# Designing an antibody against a DUF4170 protein: what each mutation does at the interface

The target is a DUF4170 domain-containing protein from Acetobacteraceae, where DUF marks a domain of unknown function. The binder is an antibody Fv, one heavy chain and one light chain. The structures and outcomes here are computed predictions, not measured affinities, so whether any of these designs really binds is unknown.

Target: MPDNSYPQLHFIWGGVFTDASFSTLEPGTEESYGPYHDAKTADRVWNEKARRNIDIANHRLFVISVPRPGGAKAG

Starting design: VH: EVQLQQSGAELVKPGSSVKISCKTSGDDFDLYNINWVKQSHGKSLEWIGNIIGYDDTTRYNQKFKGKATLTVDKSSSTAYIQLNSLTSEDSAVYYCARIELPGSNPGSPFKIYWGQGTTLTVSS VL: DIVMTQSPASLSASVGDTVTITCRASEFIGISLTWYQQKQGGSPQLLVYAASILADAVPSRFSGSGSGTQFSLKINRLQPEDFGTYYCQHQYGRRRAFGGGTKLEIK

Predicted complex (target, then binder):
């Protein structure tokens, strides 16, 4: 994978999925959190929110990180 | 590797109480929950409830409310089930099962680890 | 409560056979369905989760399918070590229930 040192935005997204590829959510179960500007904060929030549903194998929350638009390369 | 070690078999009288322990490896009790399952006659499985290690939140199957009490001792990494007012209907094998929080990416597996089971015999 | 009905309750099959075990939920459960294998003298072990995802180290001759209320576990080219009892369990909402189990005997 290319080295990407640009600043990142982090989102947490998921819920109860209806497919094994984790692409489609059961209506009414969608959760989203963010944006967060640092990965450590995103990881803490993810842990807090995901632990509520540990024993539901198709409940998942994912961290999605993207390059921040208009950001300068981290130096 | 994760290992769950349950306390030994129990032979008890009707009307008494028993407390079964489930000791797990690791010190990060906040990242998983412990489920308890009853197996009657070597076949029927029933979910009793679970306890979340982070805040001791419990959830019970309605059938077992008042019968079972789930607790944890984080300092010893041990979960407990207490069964009260025992009758012959409570004779069964009791399992604990540890479910871990999966990672934050799509490829993270669902993981569950089982104890060896504890045989409870309530003899009249 | 959501009732899980497994069939058959027992079956006998020969090494090399293909077998299918079914599980029906009394209400919609999406893909919130796990399969466990319990060998004689052992604890249940995770086999399939989310209806169709194989757990780690489970041989590819096992496959799960289904969604909604109808689910199947298929075992291809049955091996002697597959002997035991298979359970489905739903994880929908706040409740959990197991099916009655299917005892698989090798002849």
């Amino acid at each position: 994978m290319p080295d990407n040192s640009y600043p990142q935005l982090h989102f947490i997204w998921g819920g109860v999925f209806t497919d094994a590829s984790f692409s489609t959510l059961e209506p009414g179960t969608e959760e989203s959190y963010g944006p967060y500007h640092d990965a450590k904060t995103a990881d803490r929030v993810w842990n807090e929110k995901a632990r509520r549903n540990i024993d539901i194998a198709n409940h998942r929350l994912f961290v999605i990180s993207v390059p921040r638009p208009g950001g300068a390369k981290a130096g | 590797e994760v290992q769950l070690q349950q306390s030994g078999a129990e032979l008890v009288k009707p009307g008494s109480s028993v407390k079964i322990s489930c000791k797990t490896s690791g010190d990060d009790f906040d990242l998983y929950n412990i489920n308890w399952v009853k197996q009657s006659h070597g076949k029927s499985l029933e979910w009793i409830g679970n306890i979340i290690g982070y805040d001791d939140t419990t959830r019970y199957n309605q059938k077992f409310k008042g019968k079972a009490t789930l607790t944890v001792d984080k300092s010893s990494s041990t979960a407990y089930i207490q069964l009260n007012s025992l009758t012959s209907e409570d004779s069964a094998v009791y399992y604990c099962a540890r479910i871990e929080l999966p990672g934050s990416n799509p490829g993270s597996p669902f993981k569950i680890y089982w104890g060896q089971g504890t045989t409870l015999t309530v003899s009249s | 409560d959501i009732v899980m009905t497994q069939s058959p309750a027992s079956l006998s099959a020969s090494v090399g056979d293909t077998v299918t075990i079914t599980c029906r939920a009394s209400e919609f459960i999406g893909i919130s369905l796990t399969w466990y294998q319990q060998k004689q003298g052992g604890s249940p072990q995770l086999l399939v989760y989310a209806a169709s995802i194989l757990a780690d180290a489970v041989p590819s001759r096992f496959s799960g399918s289904g969604s909604g209320t109808q689910f199947s576990l298929k075992i291809n080219r049955l091996q002697p070590e597959d002997f035991g009892t298979y359970y489905c369990q739903h994880q929908y909402g706040r409740r959990r229930a197991f099916g009655g189990g299917t005892k698989l005997e090798i002849k």

Residues are numbered sequentially along each chain as shown, not in an antibody numbering scheme.

The site combines a helix, a loop and a strand. Target residues W46, N47, A50, R51, R52 and N53 lie on the helix, I54 to N58 form the loop after it, and R60 to V63 belong to the strand that follows. F17 and the loop residues T18, D19, A20, F22 and E26 complete the patch. It is a mixed surface: greasy side chains such as I54, I56 and F62 sit among charged ones such as R51, D55 and R60.

In the starting model, heavy-chain CDR-H3 covers the helix and strand, with L101 packed against target W46, A50, R51 and I54. The light chain handles the other side, where I31 packs on F17, T18, D19 and N58, and Y92 meets E26. Each variant below is compared with the working design, meaning the best one so far.

## 1. Heavy-chain N33V

The N33V variant is predicted to show stronger binding than the starting design, so it becomes the working design. Position 33 is in CDR-H1, facing target I54. Asparagine packs on I54 there, and valine does the same. A likely reason for the gain is that a hydrophobic side chain suits a hydrophobic neighbor better than a polar one does. The surroundings also shift: heavy-chain I52 now packs on I54 and D55, and the backbone of G103 hydrogen-bonds to R60. In exchange, heavy-chain N50 loses its hydrogen bond to D55, and I99 loses its packing on I54 and D55.

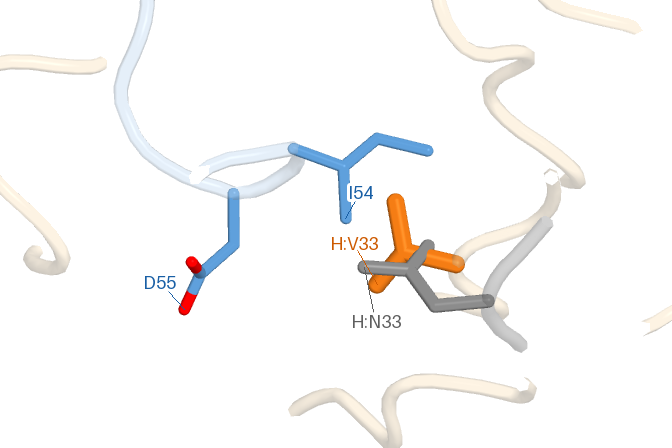
Close-up of heavy-chain N33V, with the old side chain in gray, the new one in orange, and target residues I54 and D55 in blue. Only one of the repeated predictions is pictured each time, with dashes for its possible hydrogen bonds; the text follows the consensus of the predictions, so the two can differ.

## 2. Light-chain R94Y

On the matter of R94Y, binding is predicted to suffer, and the mutation is dropped. R94 sits in CDR-L3. In the working design it forms a salt bridge with target D55, hydrogen-bonds to N53 and packs on D55 and I56. Tyrosine gives all of that up and only grazes R52 and N53. Heavy-chain N50 and I99 regain their contacts with I54 and D55, but I52 and G103 lose theirs. The probable cost is the charge: tyrosine is neutral and cannot replace a salt bridge to an aspartate.

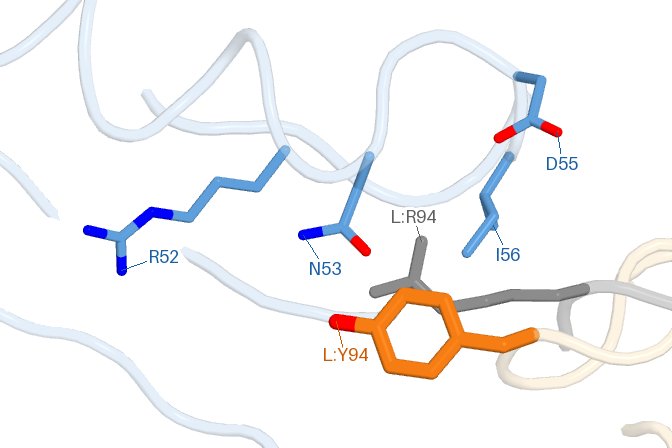
Close-up of light-chain R94Y, with target residues R52, N53, D55 and I56.

## 3. Heavy-chain I52L with light-chain R94H and R96E

When I52L, R94H and R96E are introduced together into the working design, binding to the target is predicted to improve. All three mutations are carried forward.

Histidine at light-chain 94 keeps a good part of what arginine did there, hydrogen-bonding to target N53 and D55 and packing on N53 and I56. Light-chain R96, also in CDR-L3, had a side-chain hydrogen bond to the backbone of D55, whereas glutamate puts a like charge close to that aspartate. In CDR-H2, L52 makes less contact with the target than I52 did. Elsewhere, heavy-chain I99 packs on I54 and D55 again and R59 hydrogen-bonds to the backbone of R52, while G103 and N105 lose backbone hydrogen bonds to R60 and P106 no longer packs on F22.

The contacts do not explain the gain cleanly, least of all at position 96, and no single mutation can be given the credit.

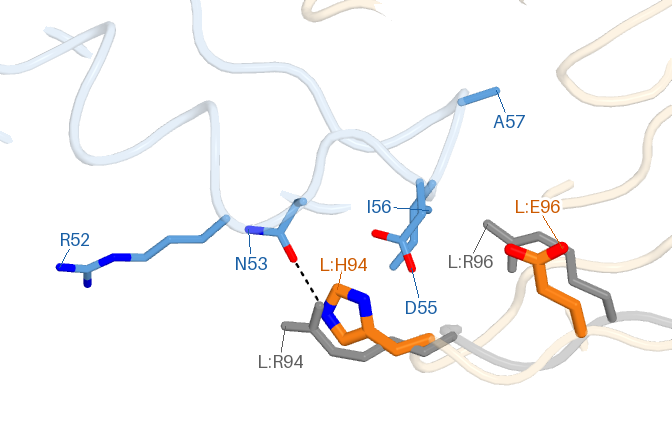
Close-up of light-chain R94H and R96E, with target residues R52, N53, D55, I56 and A57.

## 4. Heavy-chain L101F

The L101F variant is expected to show weaker binding than the working design, which stays unchanged. L101 is the CDR-H3 residue packed against target W46, A50, R51 and I54, and phenylalanine packs on the same four. The differences appear around it. Heavy-chain S104 loses both its packing on V63 and its backbone pairing with that strand residue, and heavy-chain Y54 loses a hydrogen bond to R51. A new salt bridge between heavy-chain D55 and target R52 does not appear to compensate. One plausible reading is that the bulkier aromatic ring fits this spot only by disturbing its neighbors.

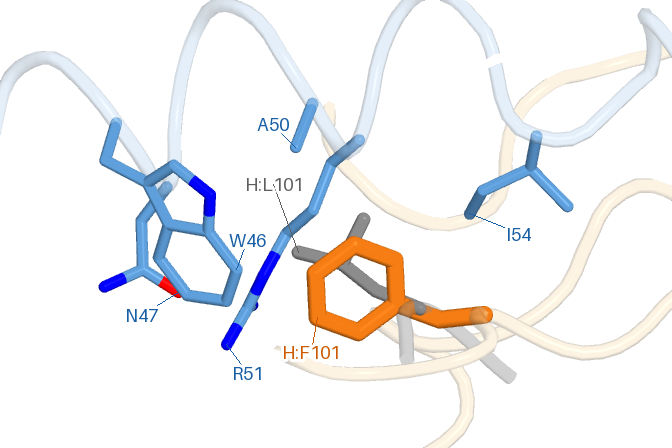
Close-up of heavy-chain L101F, with target residues W46, N47, A50, R51 and I54.

## 5. Heavy-chain S104D

On the matter of S104D, binding is predicted to be essentially unaffected, so the working design keeps its serine. Position 104 lies in CDR-H3 beside the target's strand. Serine packs on W46 and V63 and pairs with V63 backbone to backbone, and aspartate retains all of this. The new side chain does bring a negative charge near target D43. Since the original contacts survive, that like charge is probably a minor penalty here.

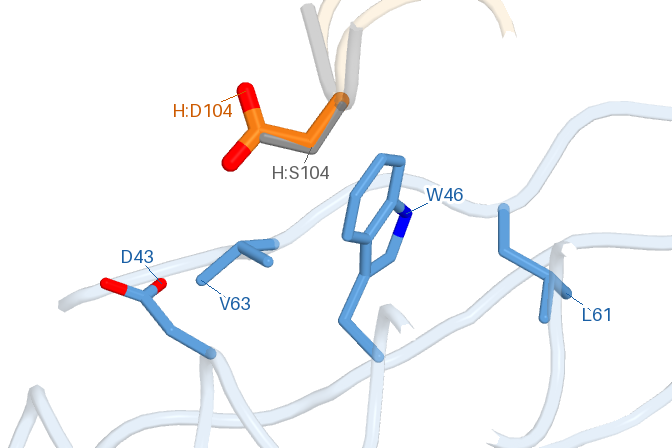
Close-up of heavy-chain S104D, with target residues D43, W46, L61 and V63.

## 6. Heavy-chain N50K and P102I with light-chain Q91E

When N50K, P102I and Q91E are introduced together into the working design, binding to the target is predicted to decline sharply. None of them is kept.

On paper, N50K looks attractive: asparagine hardly touches target D55, while lysine packs on it and forms a salt bridge. In CDR-H3, I102 still packs on R60 as the proline did. In CDR-L3, E91 keeps the hydrogen bond to the backbone of A57 but loses the packing on I56. Further losses are the backbone pairing of heavy-chain S104 with V63 and the hydrogen bond from R59 to the backbone of R52. These may contribute, but the size of the drop is not fully explained, and the trio cannot be separated. What it does show is that one added salt bridge does not guarantee a better prediction.

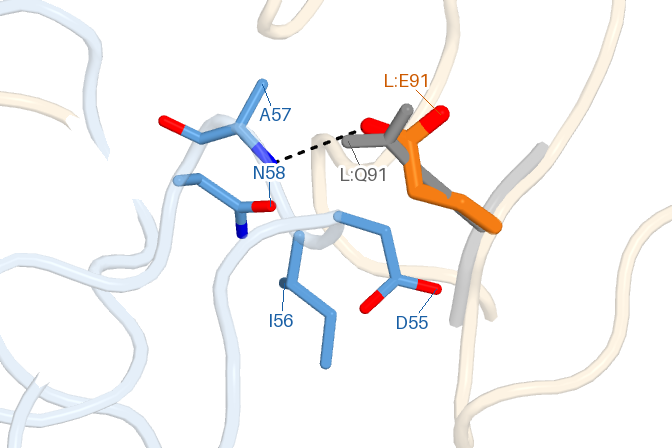
Close-up of light-chain Q91E, with target residues D55, I56, A57 and N58.

## 7. Light-chain Y92N

The Y92N variant is predicted to show far weaker binding than the working design, and the tyrosine stays. Y92 is a CDR-L3 residue that both packs on target E26 and hydrogen-bonds to it. Asparagine loses E26 altogether and merely brushes I56. Neighboring Q91 also lets go of I56 and A57, and heavy-chain S104 loses its backbone pairing with V63. The simplest inference is that asparagine, though polar, is too small to do the work of a large aromatic side chain here.

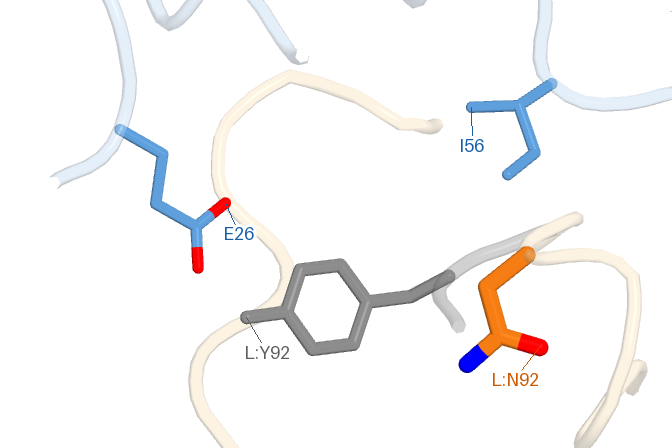
Close-up of light-chain Y92N, with target residues E26 and I56.

## 8. Heavy-chain N50M and L101P with light-chain H94L

On the matter of N50M, L101P and H94L combined, binding is predicted to suffer badly, and all three are discarded. The model does not settle on a trustworthy placement for this variant, so there are no new contacts to interpret. What is at stake is clear from the working design: L101 packs on W46, A50, R51 and I54, and H94 hydrogen-bonds to N53 and D55, while N50 contributes little. Swapping leucine for the rigid, smaller proline is a reasonable suspect, but the trio does not isolate it.

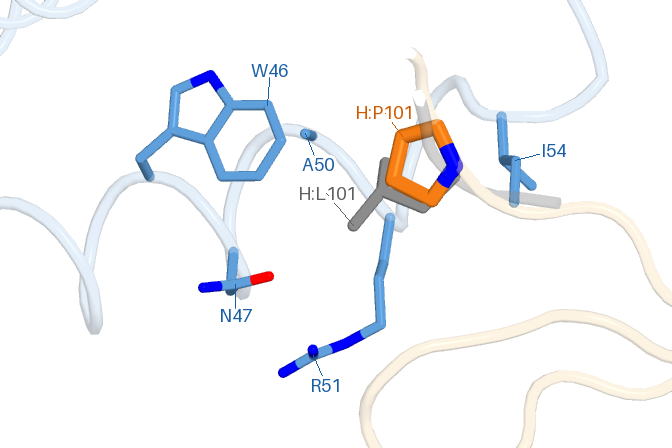
Close-up of heavy-chain L101P, with target residues W46, N47, A50, R51 and I54.

## 9. Heavy-chain L31N

When L31N is introduced into the working design, binding to the target is predicted to improve, and the mutation is carried forward. Position 31 is in CDR-H1, over the target's helix. Leucine scarcely meets N47 and I54, whereas asparagine hydrogen-bonds to N47 and R51. The likely explanation is matched polarity, with a polar side chain replacing a greasy one next to polar and charged partners. There is some trading around R51: heavy-chain L52 begins to pack on it, while Y54 loses its hydrogen bond and L101 its packing there.

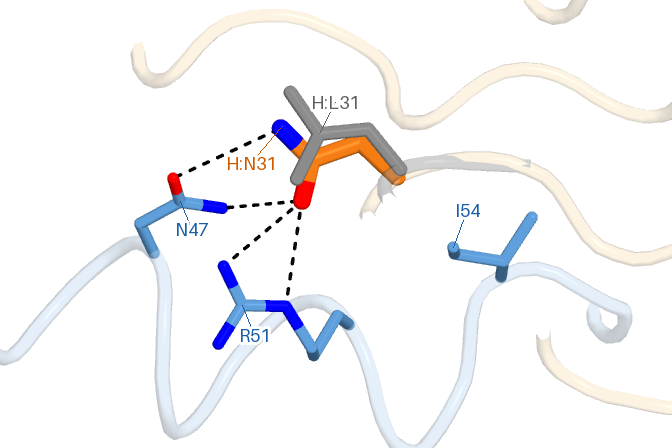
Close-up of heavy-chain L31N, with target residues N47, R51 and I54.

## 10. Heavy-chain N105K

The N105K variant is expected to show binding on par with the working design, which therefore stays as it is. N105 is in CDR-H3, at the fringe of target R60 and F62, with only marginal contact to either. Lysine is just as marginal, touching F62 lightly. A side chain that does so little at the interface probably has little to lose.

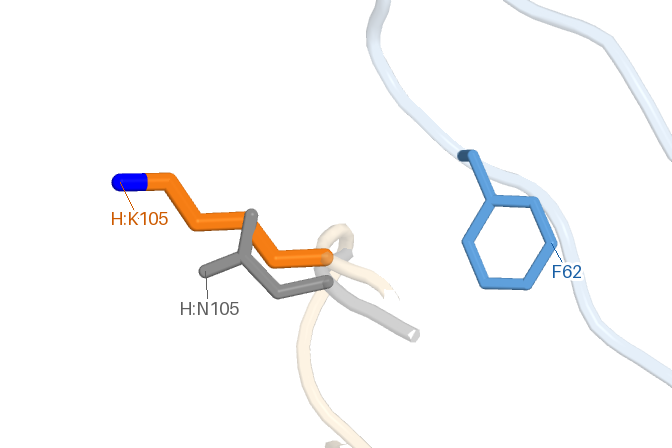
Close-up of heavy-chain N105K, with target residue F62.

## 11. Heavy-chain Y32Q and F110Y with light-chain Q91E

On the matter of Y32Q, F110Y and Q91E together, binding is predicted to be about the same, and none is adopted. In CDR-H1, Q32 has as slight a contact with target I54 as Y32 had. In CDR-H3, Y110 keeps the packing of F110 on A57 and adds a side-chain hydrogen bond to the backbone of I54. In CDR-L3, E91 still packs on I56 and hydrogen-bonds to the backbone of A57, but gives up D55. Light-chain H94 picks up packing on D55, and heavy-chain L52 loses R51. Most of the contacts survive in some form, which fits a level result, though opposing effects could be hidden within the trio.

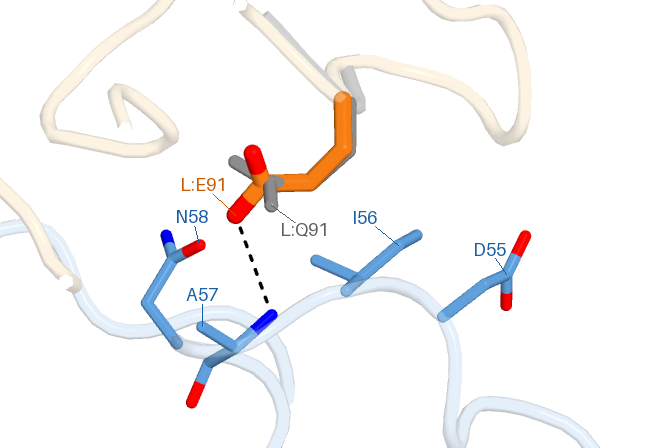
Close-up of light-chain Q91E, with target residues D55, I56, A57 and N58.

## 12. Light-chain I31L

When I31L is introduced into the working design, binding to the target is predicted to decline, so isoleucine remains. This CDR-L1 residue packs on F17, T18, D19 and N58. Leucine, equally hydrophobic, keeps only T18. That suggests side-chain shape matters here as well as greasiness. Changes reach the heavy chain too, where N31 loses its hydrogen bond to N47, I99 its packing on D55, and S104 its packing on V63.

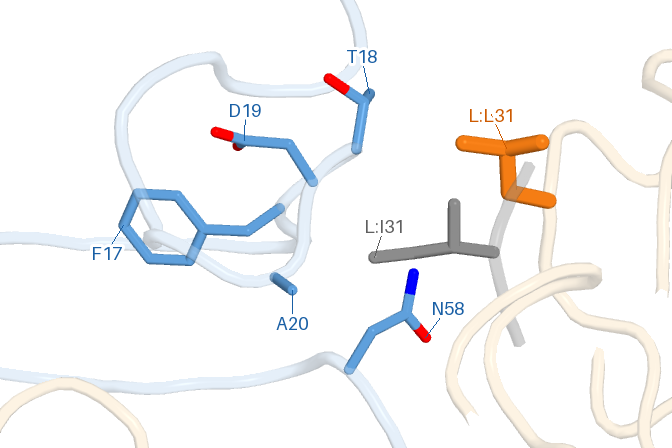
Close-up of light-chain I31L, with target residues F17, T18, D19, A20 and N58.

## 13. Heavy-chain E100D with light-chain I31S and G93P

The variant combining E100D, I31S and G93P is predicted to show weaker binding than the working design, which is retained. E100 and G93 make only faint contacts, with I54 and I56 respectively, and their replacements do no more. The conspicuous change is at light-chain 31, where serine drops the packing on F17, D19 and N58 and just skims T18 and E26. A small polar side chain is probably a poor substitute for isoleucine, though the other two mutations may share the blame. Heavy-chain N31 also loses N47, and light-chain Q91 loses I56.

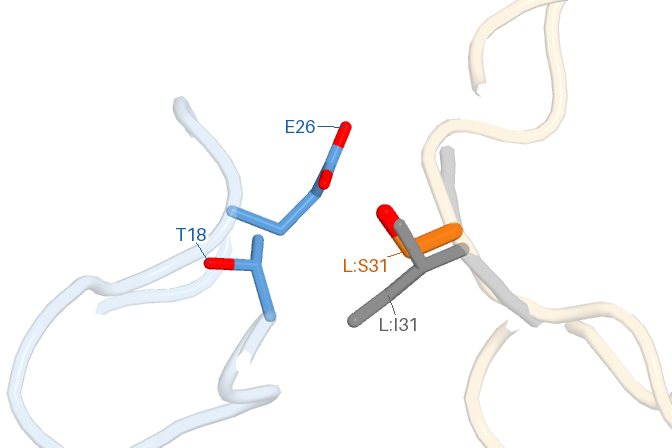
Close-up of light-chain I31S, with the old binder laid onto the new pose and target residues T18 and E26.

## 14. Heavy-chain F110N

On the matter of F110N, binding is predicted to suffer severely, and the phenylalanine stays. F110, near the end of CDR-H3, packs on target A57. Asparagine replaces that with hydrogen bonds to the backbone of A57 and to R60, so it does not lack polar contacts. What it lacks is an aromatic ring, and losing that packing surface is the likely cost. Heavy-chain N31 also loses its hydrogen bond to N47, and I99 its packing on D55.

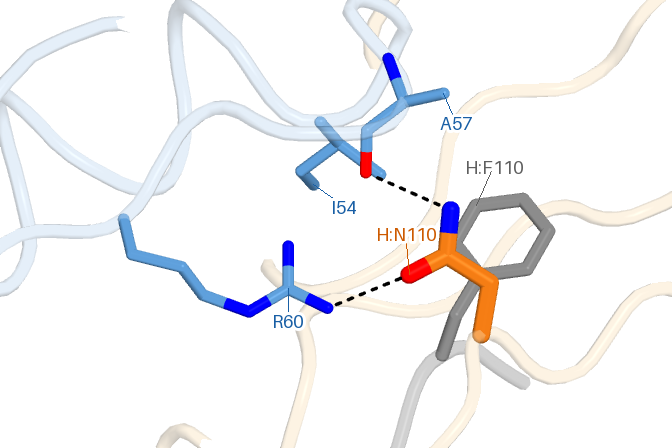
Close-up of heavy-chain F110N, with target residues I54, A57 and R60.

## 15. Heavy-chain R59K

When R59K is introduced into the working design, binding to the target is predicted to hold steady, so arginine is left in place. R59, in CDR-H2, has little contact with R52 and D55. Lysine gains a salt bridge with D55, and heavy-chain N50 adds a hydrogen bond to the same residue. Meanwhile, light-chain H94 loses its hydrogen bonds to N53 and D55 and its packing on N53. The gains and losses plausibly cancel out.

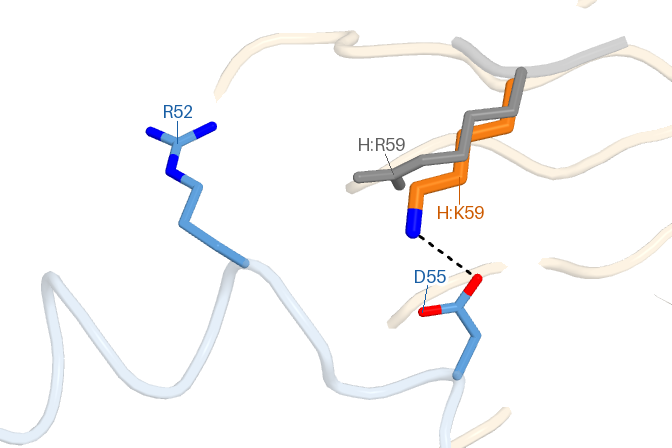
Close-up of heavy-chain R59K, with target residues R52 and D55.

## 16. Heavy-chain N105V

The N105V variant is expected to show binding on par with the working design, and it is not adopted. Valine touches F62 as lightly as lysine did at this CDR-H3 position. Charged or hydrophobic, the replacement makes no visible difference, probably because the position sits at the edge of the contact.

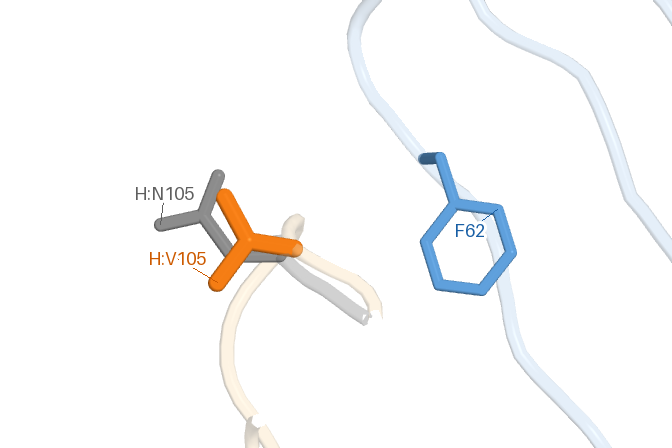
Close-up of heavy-chain N105V, with target residue F62.

## The best design

The overall best is the working design reached with L31N. It carries heavy-chain L31N, N33V and I52L and light-chain R94H and R96E, and it is predicted to bind far better than the starting design.

Final design: VH: EVQLQQSGAELVKPGSSVKISCKTSGDDFDNYVINWVKQSHGKSLEWIGNILGYDDTTRYNQKFKGKATLTVDKSSSTAYIQLNSLTSEDSAVYYCARIELPGSNPGSPFKIYWGQGTTLTVSS VL: DIVMTQSPASLSASVGDTVTITCRASEFIGISLTWYQQKQGGSPQLLVYAASILADAVPSRFSGSGSGTQFSLKINRLQPEDFGTYYCQHQYGHREAFGGGTKLEIK

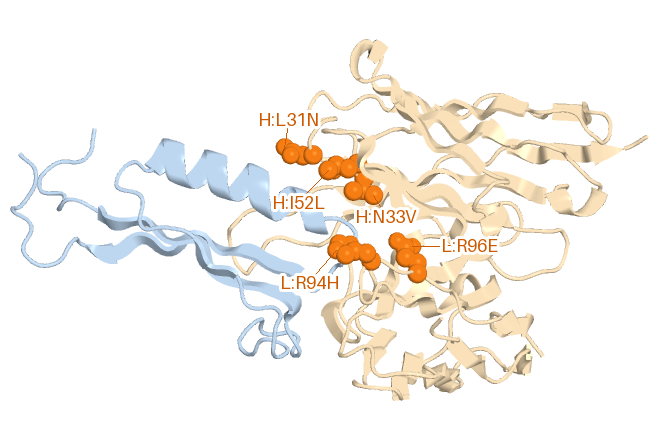
The whole final complex, with the target in pale blue, the binder in pale orange, and the side chains that differ from the start as orange spheres.

## What this target wants from a binder

Over the helix, the predictions favor a polar residue at heavy-chain 31, where asparagine reaches N47 and R51, and a small hydrophobic one at heavy-chain 33, against I54. Heavy-chain 101 should stay leucine: phenylalanine is predicted to be worse even though it touches the same residues, and proline appears only in a trio that is predicted to fare far worse.

At the loop, heavy-chain 110 calls for an aromatic residue on A57. Asparagine is heavily penalized there in the predictions, while tyrosine appears in a trio that holds level. Light-chain 92 wants its tyrosine, which both packs on and hydrogen-bonds to E26. Light-chain 31 wants isoleucine in particular, since leucine alone is predicted to be worse, as is a trio containing serine.

Around D55 the lessons are less certain. At light-chain 94, a side chain that can hydrogen-bond to N53 and D55 looks useful: arginine is predicted to outperform tyrosine, and histidine belongs to an improved trio. Glutamate at light-chain 96 came in with that same trio despite its like charge near D55, so it is tolerated in that setting rather than shown to help. Adding a positive charge near D55 is no sure win either, as lysine at heavy-chain 59 is predicted to change nothing and lysine at heavy-chain 50 sits in a trio predicted to fare far worse.

Heavy-chain 105 accepts lysine or valine without predicted consequence, and heavy-chain 104 accepts aspartate, so neither looks like a promising place to seek gains with similar changes. Above all, the predictions advise against giving up well-packed hydrophobic and aromatic side chains for small polar ones, even when new hydrogen bonds appear in return.